Client: My target is NirD, the small subunit of nitrite reductase, from Paludibaculum.

Target sequence: MSWLKVTPAENVPLREGRSVCIGRREIAIFHLTDGFKAIDNRCPHNLGPLCDGITKGTTVVCPLHGWNINLENGKVLKPDVPVGVTTYPVRVIEGIVEIQLPEMKEAVA

Starting minibinder: SSYHYAVDLRLKEKQFEFREAARRGEVTEEMIRELERHLEDAREVLEELYREEREHNVSEMAILFREKVERRRAYGMKLLERLKRQLAERQ

Predicted starting complex, target first:
């Protein structure tokens, strides 16, 4: 449950996204007008890189086929389908973006 | 188009690379020239996109993409100024 330092906030300009890799996780960080959001970088449709998508309000449009993903909860808004991406808690401390990853324990499920 | 997307993505990658170099004090004249080249490529893309908007009905997505390229180019122009100042101060 610790916070991990990821990237300086200045590396993610307003209304832009940037991917980072932490271990085998590929995470997209977005700088929105009301703060930062972090989600899995790969679109659930075809693994398109969401960090390169177009942001509009609190959504991102995948660059490959235009799926709309809600950056607050990770759900696909358009089309209406029951899939999504993981979201991660994010904060900025002293100009550095930090995120929380689930701690890995020995047993899953 | 795939070419327009590639130009935007390439500029995005180079801006990140060169901002990191600036943070470490590792700016070179070659980086400045390379950034200028990518910014010119983006300018040409914007000219093409504006022409398409004048001559045709274009989608909202096309307009949003053009606006994204505009913002990225504006950021890159500011970064270019920073790199030039930083290099001049070292010389």

Where is the site?

Consultant: It spans target Pro8, Glu10, Asn11 and Pro13 through Arg18, together with Cys51 through Ile54, Lys56 and Val61. The 91-residue binder meets it with helices 1 and 3. Every verdict here rests on scoring the interface of a predicted structure, so structures and outcomes alike are computed rather than measured.

Client: What does Tyr75His do in binder helix 3?

Consultant: It outperforms the start by a wide margin in silico. Tyrosine rests against target Pro13. Histidine keeps that contact and adds a hydrogen bond to the target's Leu14 backbone, which probably explains the gain. This mutant becomes the reference, the design on which further substitutions are made.

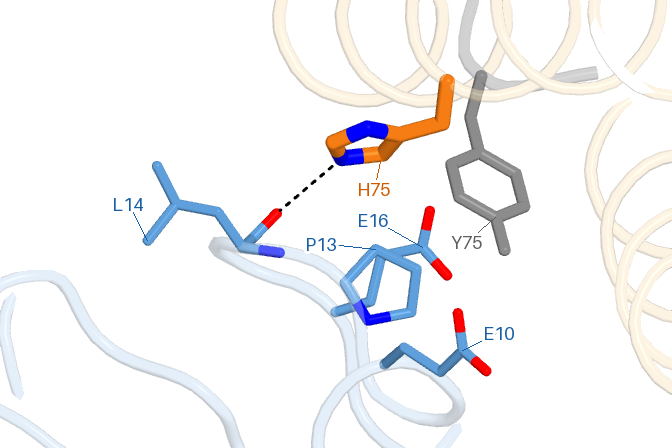
Tyr75His near target Glu10, Pro13, Leu14 and Glu16, with the old side chain gray, the new one orange and target residues blue. Only one of the repeated predictions is pictured each time, with dashes for its possible hydrogen bonds; the description keeps to bonds found in a majority of the models.

Client: And Arg72Ile, in the same helix?

Consultant: The modelled interface deteriorates sharply. Arginine forms a salt bridge with target Glu16, which isoleucine cannot do, and the mutant cannot be placed reliably. The charge pair seems to help, and Arg72 stays.

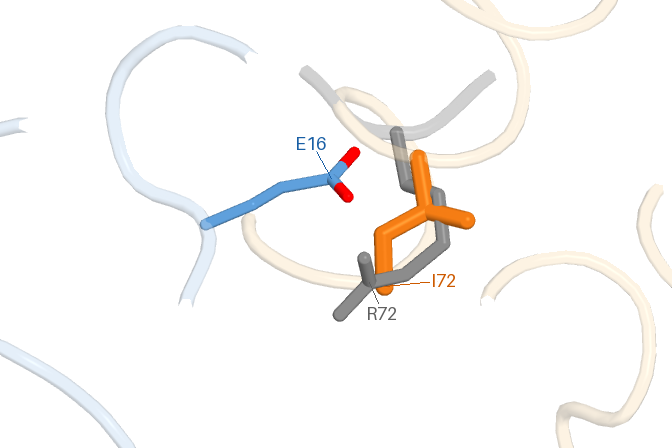
Arg72Ile beside target Glu16.

Client: What about Leu9Phe in helix 1?

Consultant: It is about level by the score. Leucine touches target Asp52, whereas phenylalanine finds no lasting partner. Elsewhere, binder His75 gains contact with target Leu14, and binder Tyr5 loses target Pro63. The reference keeps Leu9.

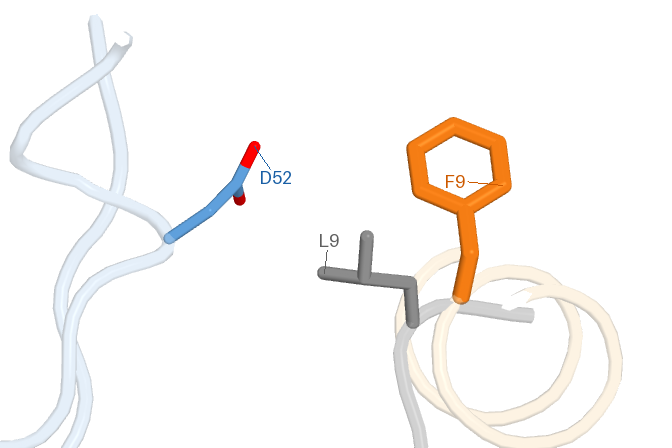
Leu9Phe beside target Asp52.

Client: How does Lys12Gln in helix 1 fare with Glu60Tyr in helix 3?

Consultant: The pair is far inferior by the score and is dropped. Binder Lys12 hydrogen-bonds to the backbone of target Gly17 and Cys51 and forms a salt bridge with Asp52, while binder Glu60 pairs with target Lys56. With both charges gone, no dependable binding mode emerges, though the blame cannot be divided between the substitutions.

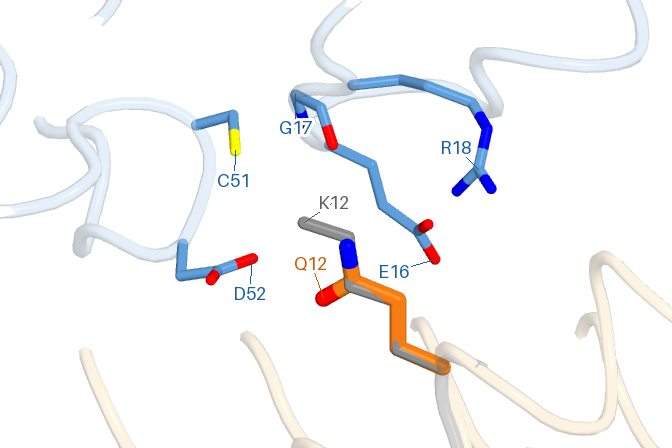
Lys12Gln, laid onto the earlier design's pose, with target Glu16, Gly17, Arg18, Cys51 and Asp52.

Client: And Phe16Leu in helix 1 with Arg82Tyr in helix 3?

Consultant: This mutant underperforms badly in silico, so neither is kept. Leucine still lies against target Asn11 and Arg18, as phenylalanine does. Tyrosine gives up arginine's salt bridge to target Glu10 and makes no stable contact. The lost bridge may matter, but so may the lost ring at position 16.

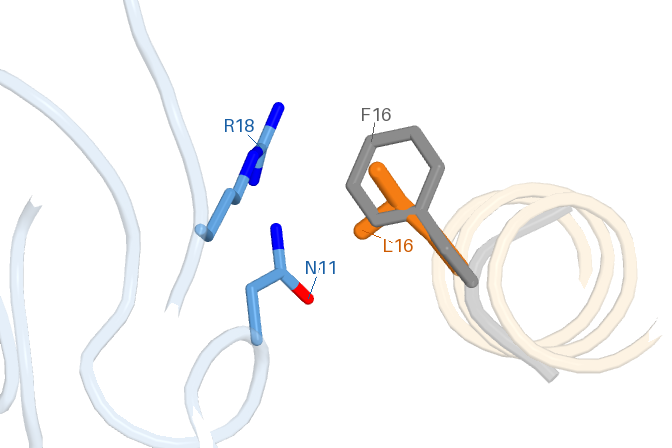
Phe16Leu beside target Asn11 and Arg18.

Client: What happens with Arg23Ser in helix 1?

Consultant: The modelled interface deteriorates. Arginine lies along target Pro8 and Glu10 and forms a salt bridge with the latter. Serine only grazes Glu10 and Asn11, presumably lacking the reach and charge. A new contact between binder Arg19 and target Asn11 does not compensate.

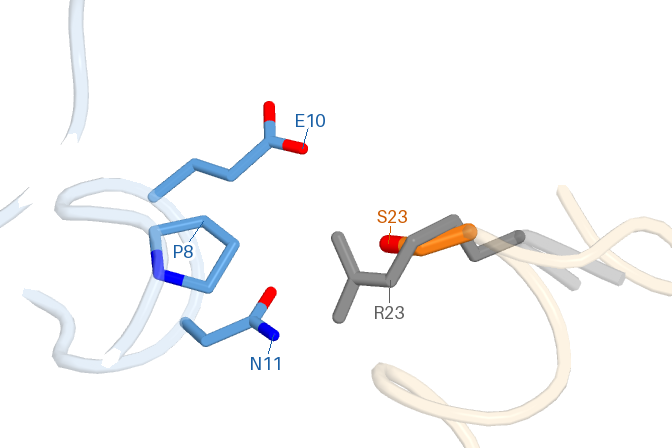
Arg23Ser near target Pro8, Glu10 and Asn11.

Client: And Arg23Asn?

Consultant: By the score, it is inferior to the reference. Asparagine can form hydrogen bonds, but it is short and neutral, and nothing persistent replaces arginine's contacts with target Pro8 and Glu10. Arg23 stays.

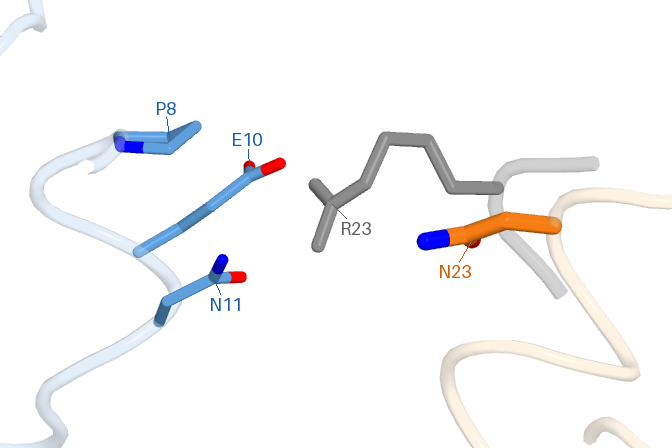
Arg23Asn near target Pro8, Glu10 and Asn11.

Client: What of Glu20Tyr in helix 1 with Met61Gln in helix 3?

Consultant: Together they underperform heavily in silico and are discarded. In the reference, Glu20 hydrogen-bonds to target Asn11, and Met61 nestles against target Ile54 and Val61. The mutant's placement is uncertain. A bulky ring at a polar contact could be responsible, as could a polar amide on a hydrophobic patch.

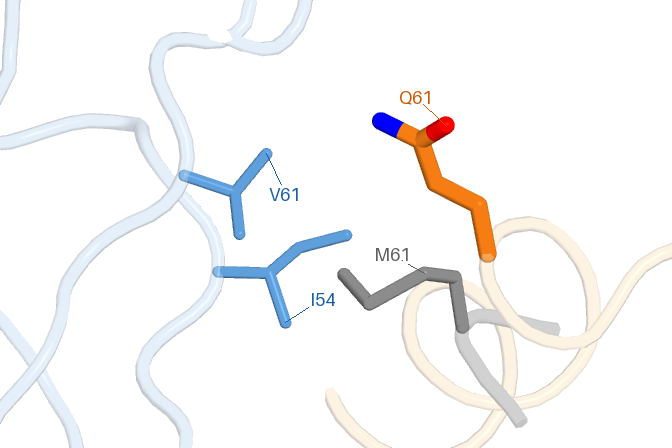
Met61Gln beside target Ile54 and Val61.

Client: How does Phe16His do?

Consultant: The modelled interface improves, making this the new reference. Histidine preserves phenylalanine's contacts with target Asn11 and Arg18 and adds a hydrogen bond to Arg18. A ring that can accept a hydrogen bond seems better suited to these polar neighbours.

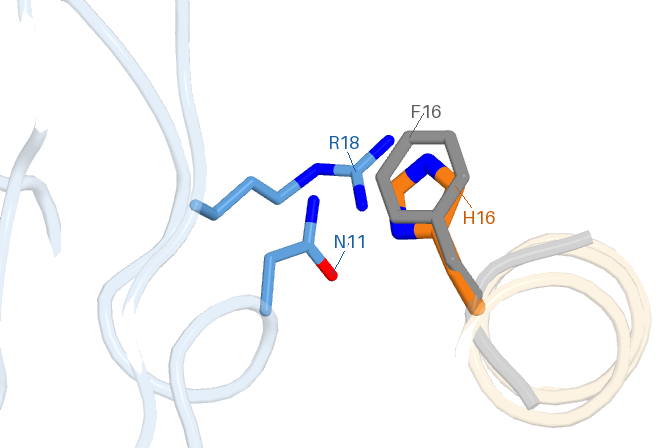
Phe16His beside target Asn11 and Arg18.

Client: What about Arg23Glu?

Consultant: It is far inferior by the score. The salt bridge to target Glu10 becomes impossible, and the prediction settles on no trustworthy arrangement. Repulsion between the carboxylates is a likely reason.

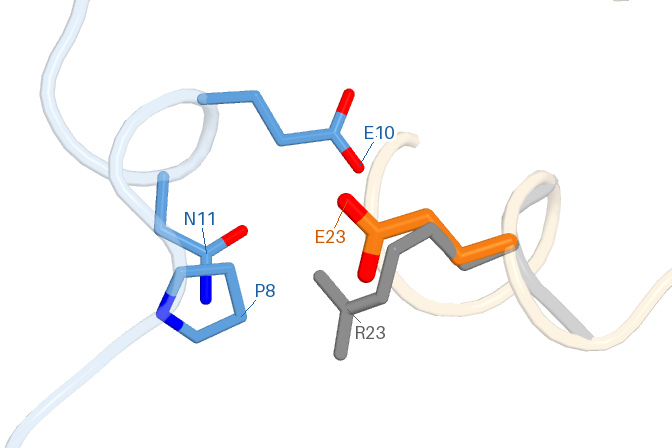
Arg23Glu, laid onto the earlier design's pose, with target Pro8, Glu10 and Asn11.

Client: And Arg19Ser, a turn away on helix 1?

Consultant: The modelled interface deteriorates greatly. Arginine leans on target Glu10, while serine holds no consistent contact. Binder His16 also loses its packing and hydrogen bond with target Arg18, and binder His75 its bond to target Leu14. Binder Lys12 and Arg72 end up near the like-charged Arg18. Arg19, which is retained, may therefore help seat the whole binder.

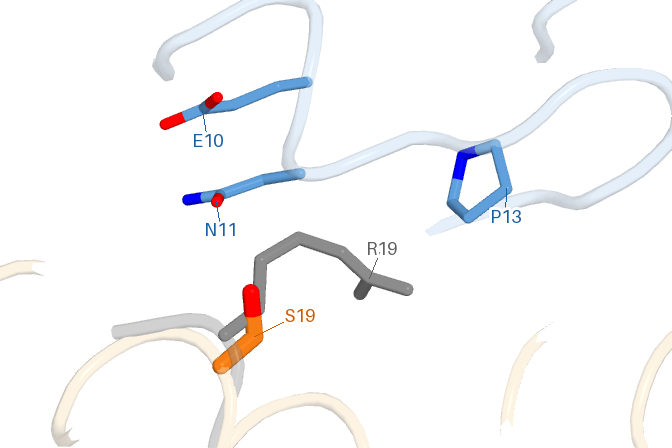
Arg19Ser near target Glu10, Asn11 and Pro13.

Client: What does Arg23Leu give?

Consultant: It underperforms the reference in silico. Leucine keeps the packing against target Pro8 and Glu10 but cannot form the salt bridge, and binder Arg19 loses touch with Glu10. Packing alone apparently cannot stand in for arginine here.

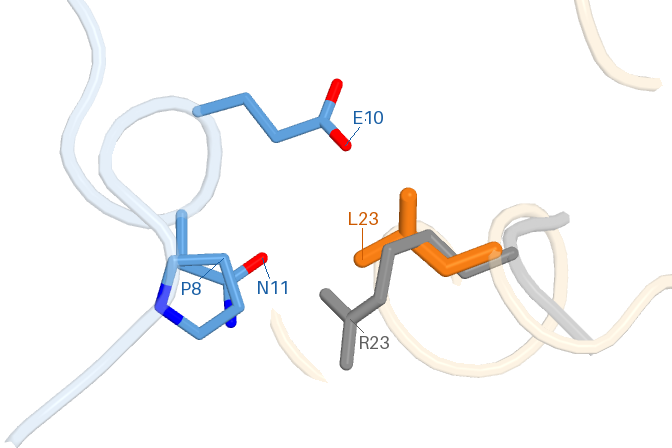
Arg23Leu near target Pro8, Glu10 and Asn11.

Client: And Arg23Thr with Phe65Met in helix 3?

Consultant: That mutant is much inferior by the score and is set aside. Threonine hydrogen-bonds to target Glu10 in place of arginine's packing and salt bridge. Methionine, like phenylalanine, only brushes target Ile54. Binder Arg19 shifts from Glu10 to target Pro13, and binder Arg82 loses its bridge to Glu10. The thinning of contacts around Glu10 may explain the result, but neither substitution is tested alone.

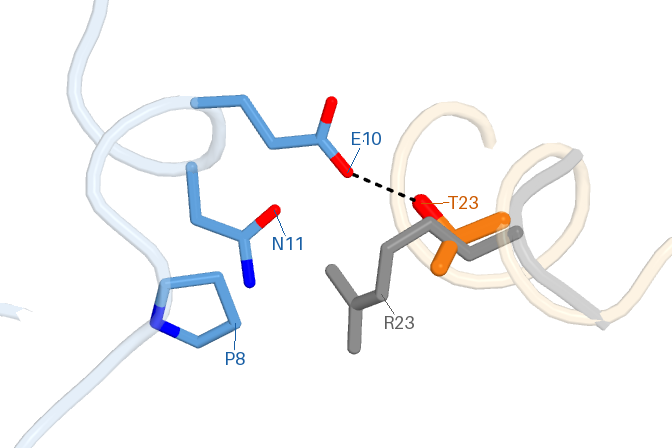
Arg23Thr near target Pro8, Glu10 and Asn11.

Client: How about Arg72Asp?

Consultant: In silico it underperforms severely. An acid replaces the salt-bridge partner of target Glu16, plausibly turning attraction into repulsion, and the binder has no reliable position on the target. The reference stands.

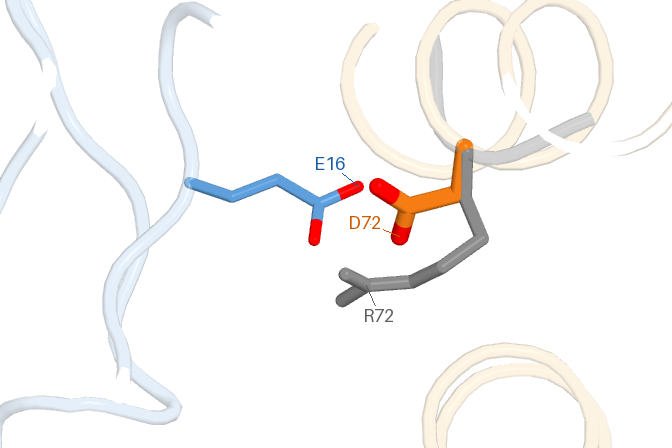
Arg72Asp, laid onto the earlier design's pose, with target Glu16.

Client: What do Lys68Arg and Arg71Asn do together in helix 3?

Consultant: They are far superior by the score, and both enter the reference. Lys68 hydrogen-bonds to the target's Asp52 backbone and touches Ile54. Arginine does both and also bonds to the Gly53 backbone, as lysine does in the starting design. Arg71 sits against target Arg15, positive beside positive. Asparagine keeps that contact without the charge and hydrogen-bonds to Arg15 and the Leu14 backbone. Binder Met61 and Phe65 also gain packing against Ile54. Relieved repulsion and added hydrogen bonds probably contribute, but the credit belongs to the pair.

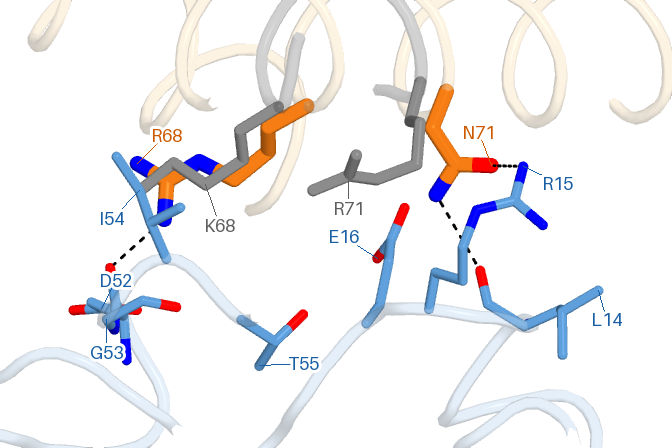
Lys68Arg and Arg71Asn with target Leu14, Arg15, Glu16, Asp52, Gly53, Ile54 and Thr55.

Client: And Arg23Gln with Arg72Val?

Consultant: The modelled interface deteriorates, so neither is adopted. Glutamine hydrogen-bonds to target Glu10 and Asn11, and valine still touches target Glu16, but the arginines' salt bridges to Glu10 and Glu16 vanish, as does the Pro8 contact. Binder His75 gains a hydrogen bond to Glu16, while binder Glu20 loses its bond to Asn11 and Met61 its contact with Ile54. The mutant still docks in the model, so the Arg72 bridge seems not to be essential for placement in this background.

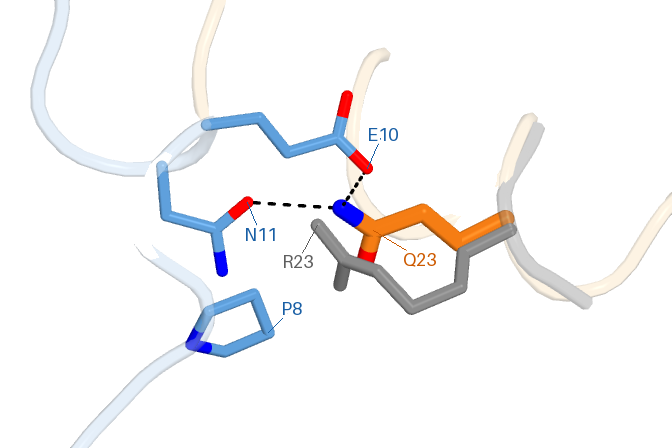
Arg23Gln near target Pro8, Glu10 and Asn11.

Client: Which design comes out best overall?

Consultant: The one carrying Phe16His, Lys68Arg, Arg71Asn and Tyr75His. It far outperforms the start in silico, and its interface is predicted with confidence.

Final sequence: SSYHYAVDLRLKEKQHEFREAARRGEVTEEMIRELERHLEDAREVLEELYREEREHNVSEMAILFRERVENRRAHGMKLLERLKRQLAERQ

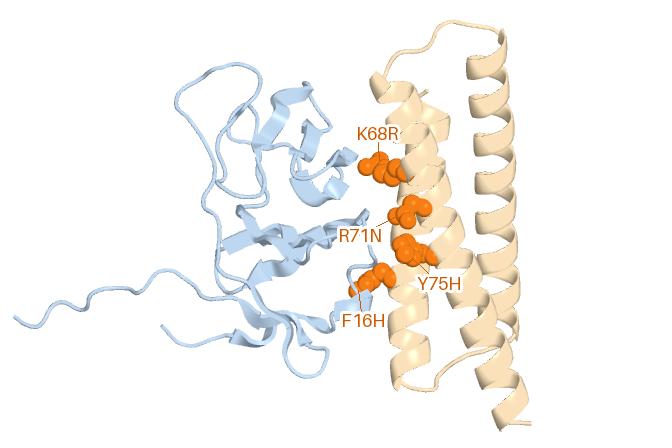
The whole final complex, with the target pale blue, the binder pale orange and side chains that differ from the start as orange spheres.

Client: So what does this target want from a binder?

Consultant: The predictions favor long, positive side chains facing the target's acids: binder Arg19, Arg23 and Arg82 around Glu10, Arg72 at Glu16, and Lys12 at Asp52. Single substitutions support positions 19, 23 and 72, while the evidence for 12 and 82 comes from paired changes.

They also favor side chains that both pack and hydrogen-bond: binder His16 at target Arg18, His75 at the Leu14 backbone and, as a pair, neutral Asn71 at Arg15 with Arg68 at the Asp52 and Gly53 backbone. Hydrophobic binder Met61, Leu64 and Phe65 cover target Ile54, while binder Glu20 and Glu60 meet target Asn11 and Lys56, respectively.

They argue against acids facing target Glu10 or Glu16, against trading the arginines there for short or hydrophobic residues, and probably against a positive charge beside target Arg15.